# Nanobody variants against toxin ParE4

Target, toxin ParE4 from Caulobacteraceae: MSARYSNAAKRDLIAIYLDGEAMFGSRQAEAYTTGLGATVRMIGDYPLASRLRTELDLPVRVRTYKAHVIIYVIEEGGVLVLRFRHGHEDWQSDPLGGDVHKDTQ

Starting nanobody, numbered sequentially like the target: QVQLVESGGGLVQAGDSLRLSCAASGRTSSIGAMGWFRQAPGKERERVASILWDLGITDYADSVKGRFTISRDNAKRTLYLQMNTLKPEDTAVYYCAAHRSRYRYYWGQGTQVTVSS

The predicted pose of the binder on its target:
Amino acid sequence: MSARYSNAAKRDLIAIYLDGEAMFGSRQAEAYTTGLGATVRMIGDYPLASRLRTELDLPVRVRTYKAHVIIYVIEEGGVLVLRFRHGHEDWQSDPLGGDVHKDTQ
Amino acid sequence: QVQLVESGGGLVQAGDSLRLSCAASGRTSSIGAMGWFRQAPGKERERVASILWDLGITDYADSVKGRFTISRDNAKRTLYLQMNTLKPEDTAVYYCAAHRSRYRYYWGQGTQVTVSS
């Protein structure tokens, strides 16, 4: 099953790279975002491995990768990644919330 | 160190298209996040488009969405900006950039794009 990124998820991933680069340097940031990409590919291969979170306001599936949470749904065309959220954010109260990164970044 | 050399700028009319290129040379193993920026006279440099090199993930400033496309050719180590439906407001010096570290970039020398009405 193929996996795609929403526009918000793309912005999240770029922001994760830039934040990691600022904190840990380019090599670690690249390794981390490459690992997120590999995890999304695995989600595409095994989309049902994570349970549907019906306790959330919007039913979504969730996969953890290190400090981040990958929020996704299964559509007719495959997996759609909706957001990448930091695990310390209150993503459970608002899975699709959090900062939407702006052009001024 | 990475060296960035832009080309493809010029004078065009509103509605035209233009493709900018940025050749990366030297130490290119660390070009993980790159982008195009522009600076119009009297204005601050602003981000136009960004790309994560390995994943090919892109993002655009709102002012250029749907008109501009960032891409890369890994074999040629070259970053591109395809600019369609150009407007006079797009007139600026366009810079290729690669993230070096926390608040620092490697910059090209820039290429002028002038769009006349």

All structures and effects on binding described here are computed, not measured.

## G32->M/L52->N/D54->E

In the starting binder, G32 of CDR1 grazes target Y17 and E30. In CDR2, L52 rests against target L13, I14 and Y17, and D54 lies near the like-charged target E30. With all three replaced, predicted binding is much weaker. No reliable pose emerges. Lost hydrophobic contact at 52 or crowding at 32 may contribute, but the changes are not separated here.

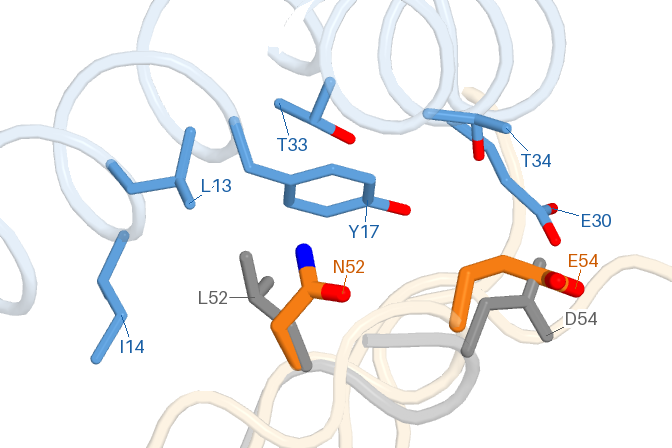
L52->N and D54->E overlaid on the earlier pose near target L13, I14, Y17 and E30, with old side chains gray, new ones orange and target residues blue. Here and below, any dashes link polar atoms that lie close in one sampled model; the text goes by what most predictions agree on, which may be fewer bonds.

## G32->D/R100->Y/S101->D

This variant alters binder G32, beside target Y17 and E30, and CDR3 residues R100 and S101, which brush target E21. It scores far below the starting design and has no dependable pose. The added aspartates might be repelled by the nearby target glutamates.

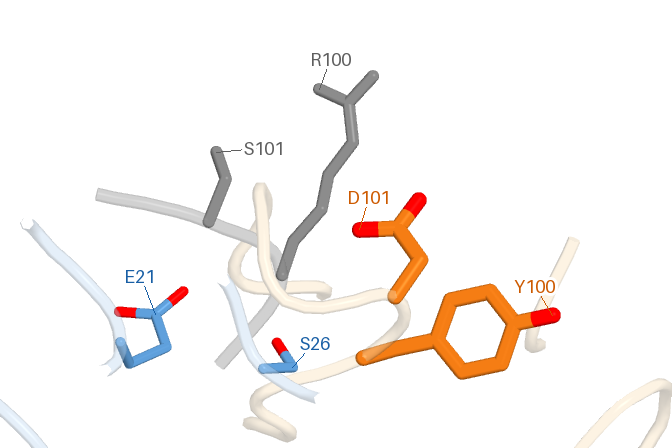
S101->D and R100->Y overlaid on the earlier pose near target E21 and S26.

## I57->L

Binder I57, in CDR2, nestles among target Y5, K10, L13 and I14. Moving to leucine is computed to be strongly unfavorable, leaving the binding mode uncertain. Since the two side chains are isomers, this site probably depends on the beta-branched shape of isoleucine as well as its hydrophobicity.

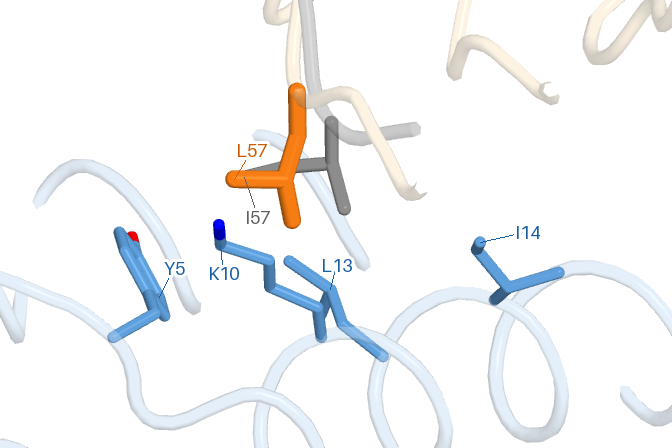
I57->L with target Y5, K10, L13 and I14.

## S29->E/L55->V/I57->F

Binder S29, in CDR1, has no lasting target contact, while L55 in CDR2 leans on target L13 and T33, and I57 meets target Y5, K10, L13 and I14. The combination is predicted to diminish binding sharply. Its placement is unresolved. A bulky ring may fit poorly at 57, although the other changes could share responsibility.

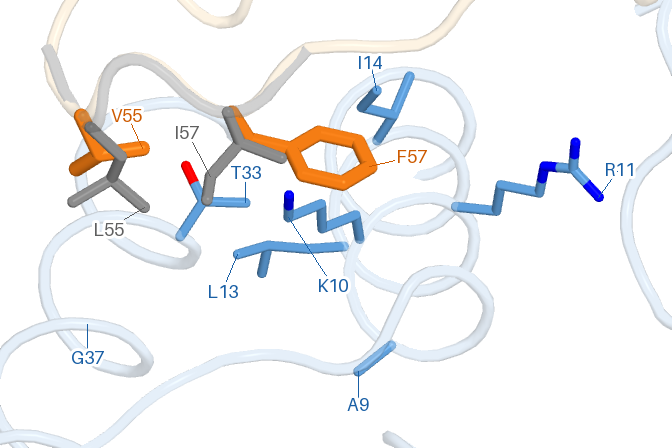
I57->F and L55->V overlaid on the earlier pose near target K10, L13, I14 and T33.

## L52->R

Binder L52 covers the largely nonpolar patch of target L13, I14 and Y17. Arginine here is predicted to destabilize the complex severely, and no credible pose is found. Burying a long, charged side chain against this patch is likely costly.

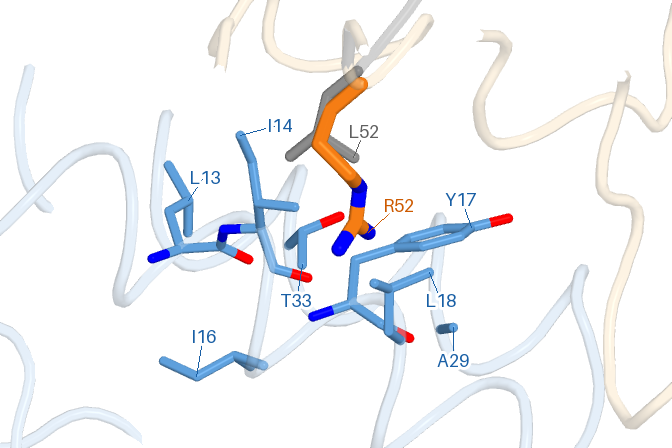
L52->R overlaid on the earlier pose near target L13, I14 and Y17.

## G32->S

Binder G32 makes only glancing contact with target Y17 and E30. The serine variant scores far below the running best, without a well-defined pose. Even a small side chain may lack room, or the loop may need a backbone conformation that favors glycine.

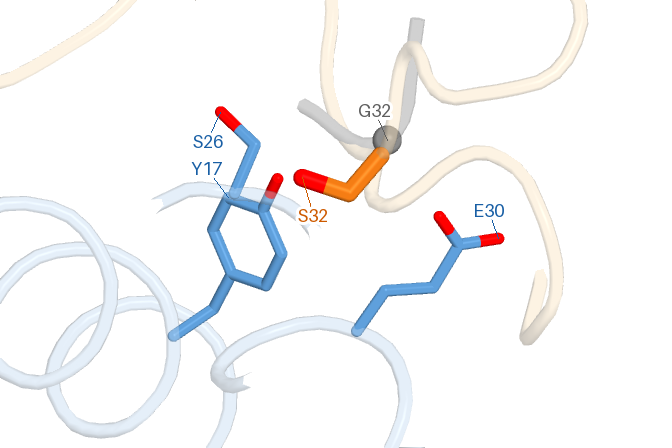
G32->S overlaid on the earlier pose near target Y17, S26 and E30.

## G32->M

Binder G32, next to target Y17 and E30, now becomes methionine alone. Predicted binding is far weaker and the pose uncertain. This change is therefore damaging even without those at 52 and 54. As polar and nonpolar replacements fare alike, the likely problem is having any side chain here.

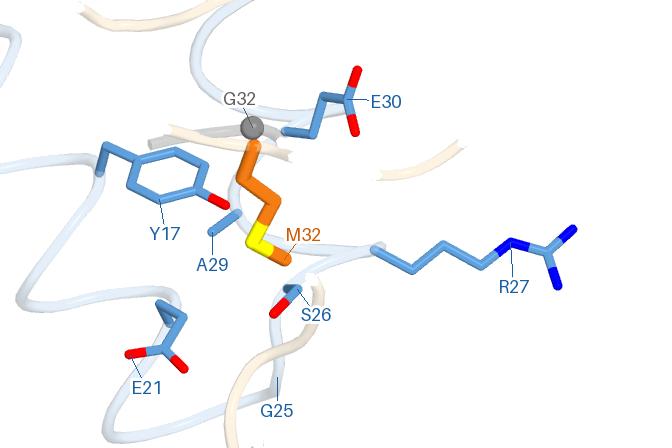
G32->M overlaid on the earlier pose near target Y17, E21, S26 and E30.

## S101->G

Binder S101 lightly contacts target E21 from CDR3. Removing its side chain is predicted to boost binding, and this variant becomes the running best. G101 forms a backbone hydrogen bond to target E21, perhaps because glycine lets the loop turn closer to the helix.

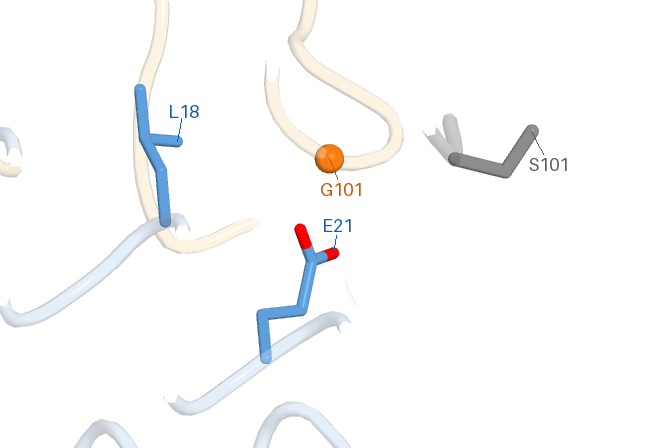
S101->G near target L18 and E21, with the old binder overlaid on the new pose.

## L55->S

In the running best, binder L55 lies against target L13, T33 and G37. Serine is computed to be highly unfavorable. S55 keeps no consistent contact and the pose shifts. Binder D54 leaves target E30 and binder R102 loses its salt bridge to target D19, while binder Y103 gains a hydrogen bond to target D19 and contact with A22. In this background, leucine seems to help hold the binder's orientation.

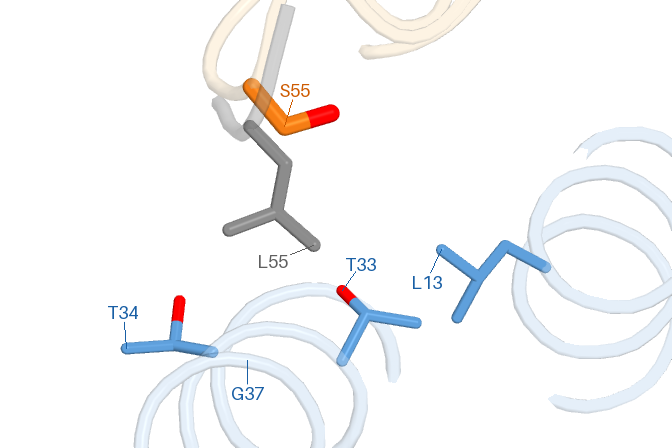
L55->S with target L13, T33, T34 and G37.

## G32->S/G101->E/R102->N

Binder G32 and G101 make backbone hydrogen bonds to target Y17 and E21, respectively, and R102 contacts target L18 and pairs with D19. Replacing all three is predicted to weaken binding greatly, with no trustworthy pose. G32->S, already damaging in the starting design, may suffice, and E101 could also repel target E21.

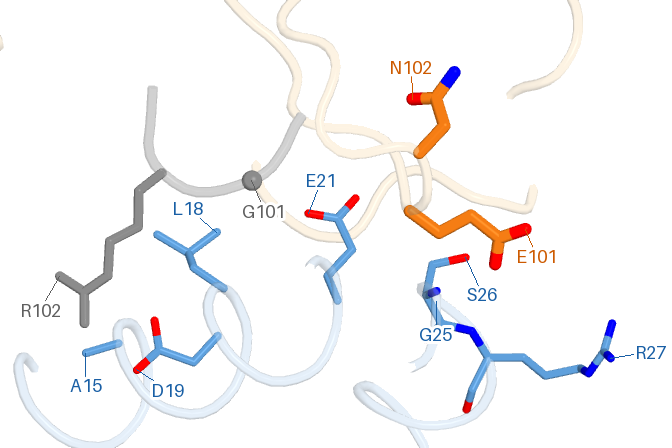
R102->N and G101->E overlaid on the earlier pose near target L18, D19 and E21.

## I57->E/D59->Y/R100->G

Binder I57 sits among target Y5, K10, L13 and I14, D59 in CDR2 forms a salt bridge with target R11, and R100 skims target E21. The variant scores far below the running best and cannot be placed reliably. Charging a hydrophobic contact and removing an ion pair are both plausible causes.

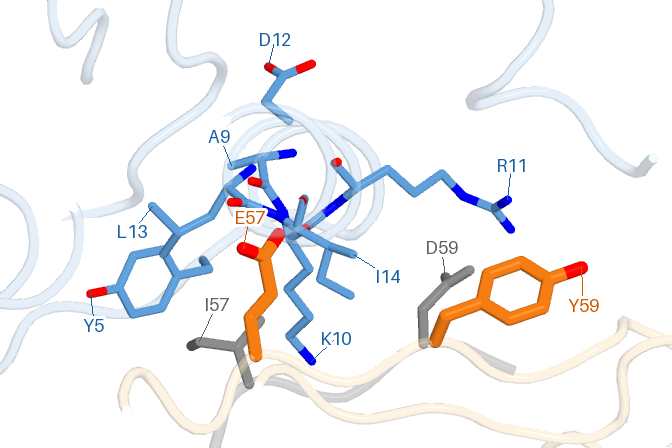
I57->E and D59->Y overlaid on the earlier pose near target Y5, K10, R11, L13 and I14.

## D59->L

Binder D59 lies against target R11 and pairs with its positive charge. Leucine is predicted to destabilize the complex markedly, leaving no convincing pose. It is close to aspartate in size but uncharged, which suggests that the salt bridge matters.

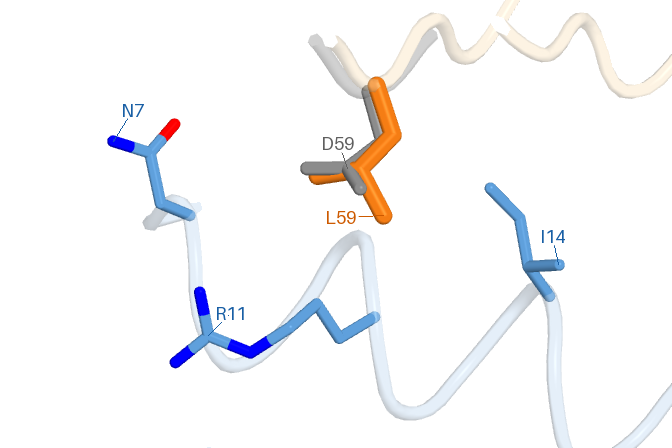
D59->L with target N7, R11 and I14.

## H99->P

Binder H99, at the start of CDR3, rests on target L18. With proline, predicted binding is stronger, and the change joins S101->G in the running best. P99 contacts target L18 and E21. Binder R102 trades its salt bridge with target D19 for a backbone-to-backbone hydrogen bond with A22, binder Y103 hydrogen-bonds to target D19, and binder S50 meets target I14. Binder D54 loses contact with target E30. Proline may restrain CDR3 in a shape that suits the helix.

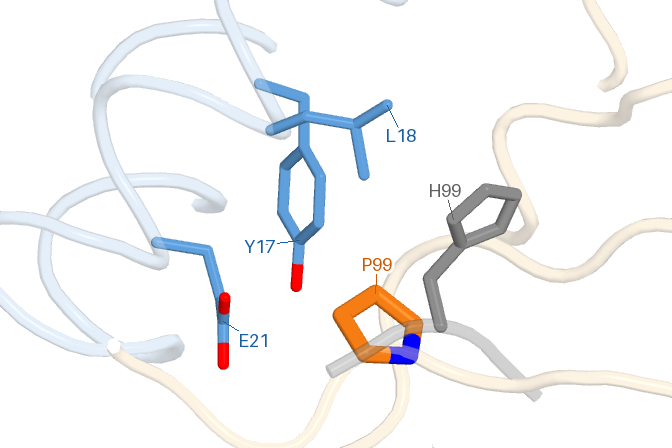
H99->P with target Y17, L18 and E21.

## G32->R/A33->G/L55->Q

Binder G32 hydrogen-bonds to target Y17 through its backbone, A33 lies against the same tyrosine, and L55 now only grazes target L13, T33 and G37. Together the changes are computed to be very unfavorable, and the pose is undetermined. Arginine at 32 is a likely cause given the other substitutions there, though losing the A33 methyl may contribute.

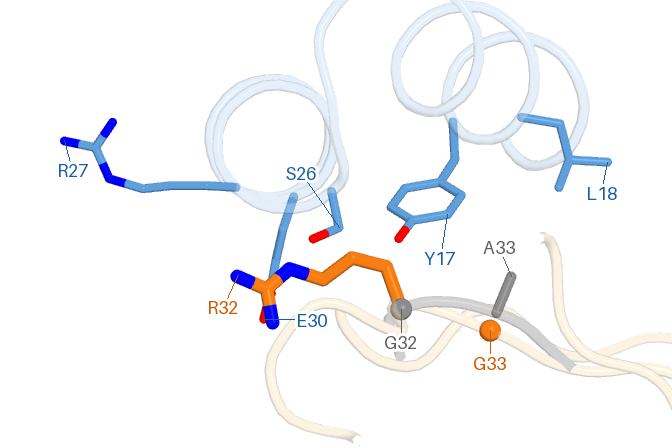
G32->R and A33->G overlaid on the earlier pose near target Y17, L18, S26 and E30.

## L55->S

This change returns with P99 present and binder L55 only loosely touching target L13, T33 and G37. Predicted binding is essentially unchanged, so the running best stays. S55 again has no persistent contact, while binder L52 gains contact with target I14. The rearranged CDR3 contacts may make leucine dispensable, so a substitution's effect can depend on its background.

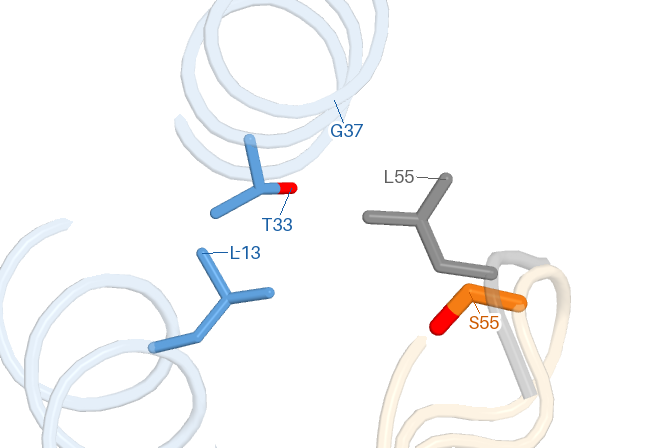
L55->S with target L13, T33 and G37.

## R102->Q

Binder R102 is linked to target A22 by a hydrogen bond between backbones. The glutamine variant scores about level with the running best and is not carried forward. Q102 keeps that bond, which probably explains the tolerance. A like-charge approach between binder R47 and target R11 disappears without evident benefit.

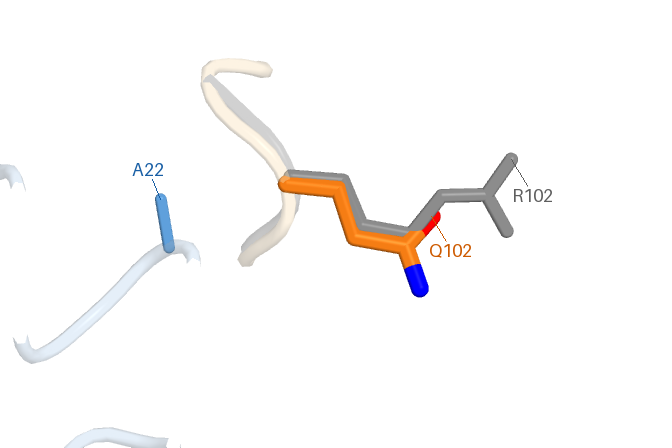
R102->Q with target A22.

## S50->T/T58->A/R100->N

In CDR2, binder S50 contacts target I14 and T58 brushes target K10 and I14, while R100 in CDR3 grazes target E21. The set is predicted to stabilize the complex and enters the running best. All three new residues keep similar contacts. Binder L52 gains contact with target I14, binder R47 no longer approaches the like-charged target R11, and binder P99 leaves target L18. A better fit around target I14 may help, but no single change can be credited.

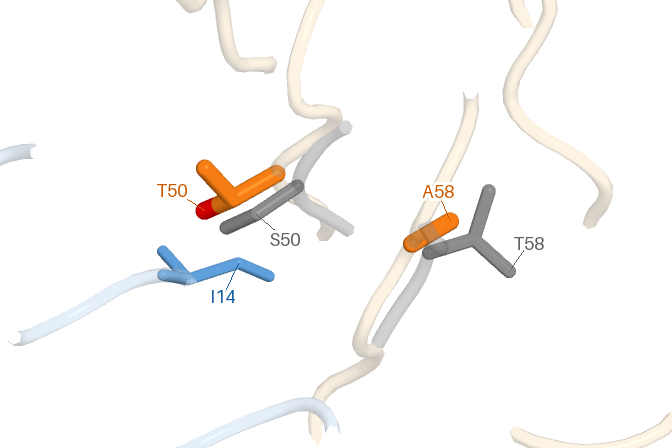
T58->A and S50->T with target I14.

## A33->N

Binder A33 presents its methyl group to target Y17. Asparagine is predicted to diminish binding substantially and is not kept. N33 still touches target Y17 and adds a backbone hydrogen bond to it, but the pose shifts. Binder S30 and G32 lose their backbone hydrogen bonds to target S26 and Y17, respectively, and binder T50 leaves target I14. New contacts from binder S30, L55 and D59 to target E30, T33 and I14 apparently do not compensate. The larger side chain probably displaces CDR1.

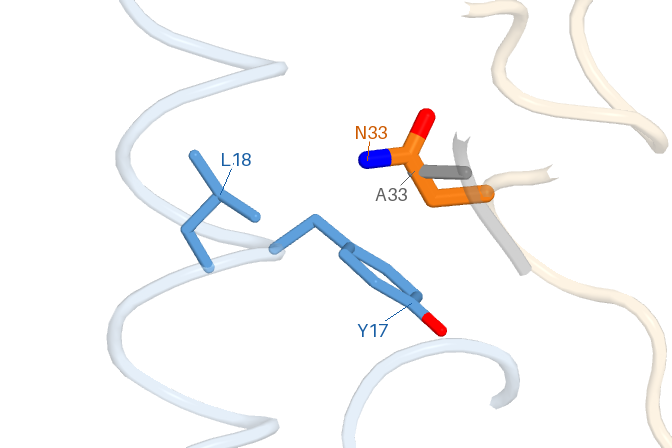
A33->N with target Y17 and L18.

## Final design and target preferences

The best design overall carries S50->T/T58->A/H99->P/R100->N/S101->G. Its predicted binding is much stronger than that of the starting design, and its interface is modelled with confidence.

Final sequence: QVQLVESGGGLVQAGDSLRLSCAASGRTSSIGAMGWFRQAPGKERERVATILWDLGIADYADSVKGRFTISRDNAKRTLYLQMNTLKPEDTAVYYCAAPNGRYRYYWGQGTQVTVSS

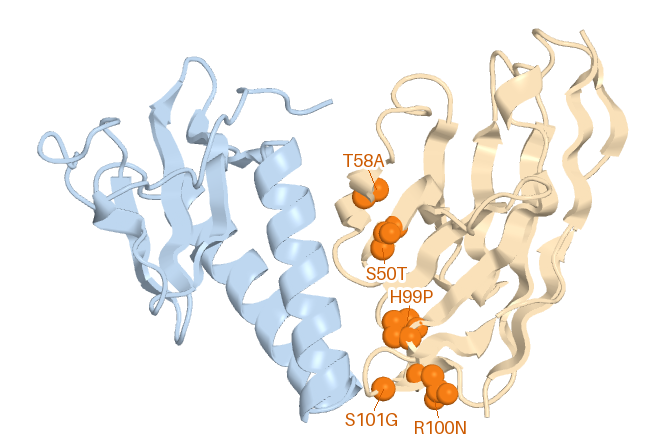
The final complex, with the target pale blue, the binder pale orange and side chains that differ from the start as orange spheres.

The predictions favor hydrophobic CDR2 side chains of the right shape: leucine at binder 52 against target L13, I14 and Y17, and isoleucine at 57 against target Y5 and K10. Binder T50 adds contact with target I14, and aspartate at 59 supplies the negative partner for target R11. Beside target Y17, they favor very small CDR1 residues, G32 and A33, with binder S30 making a backbone hydrogen bond to target S26.

In CDR3, they favor proline at 99 and glycine at 101 next to target E21, with binder Y103 reaching target D19 and A22. Once P99 is present, binder position 102 accepts glutamine and 55 accepts serine. The predictions argue against any tested side chain at 32, a larger polar one at 33, a positive charge at 52, even a conservative swap at 57, and loss of the acid at 59.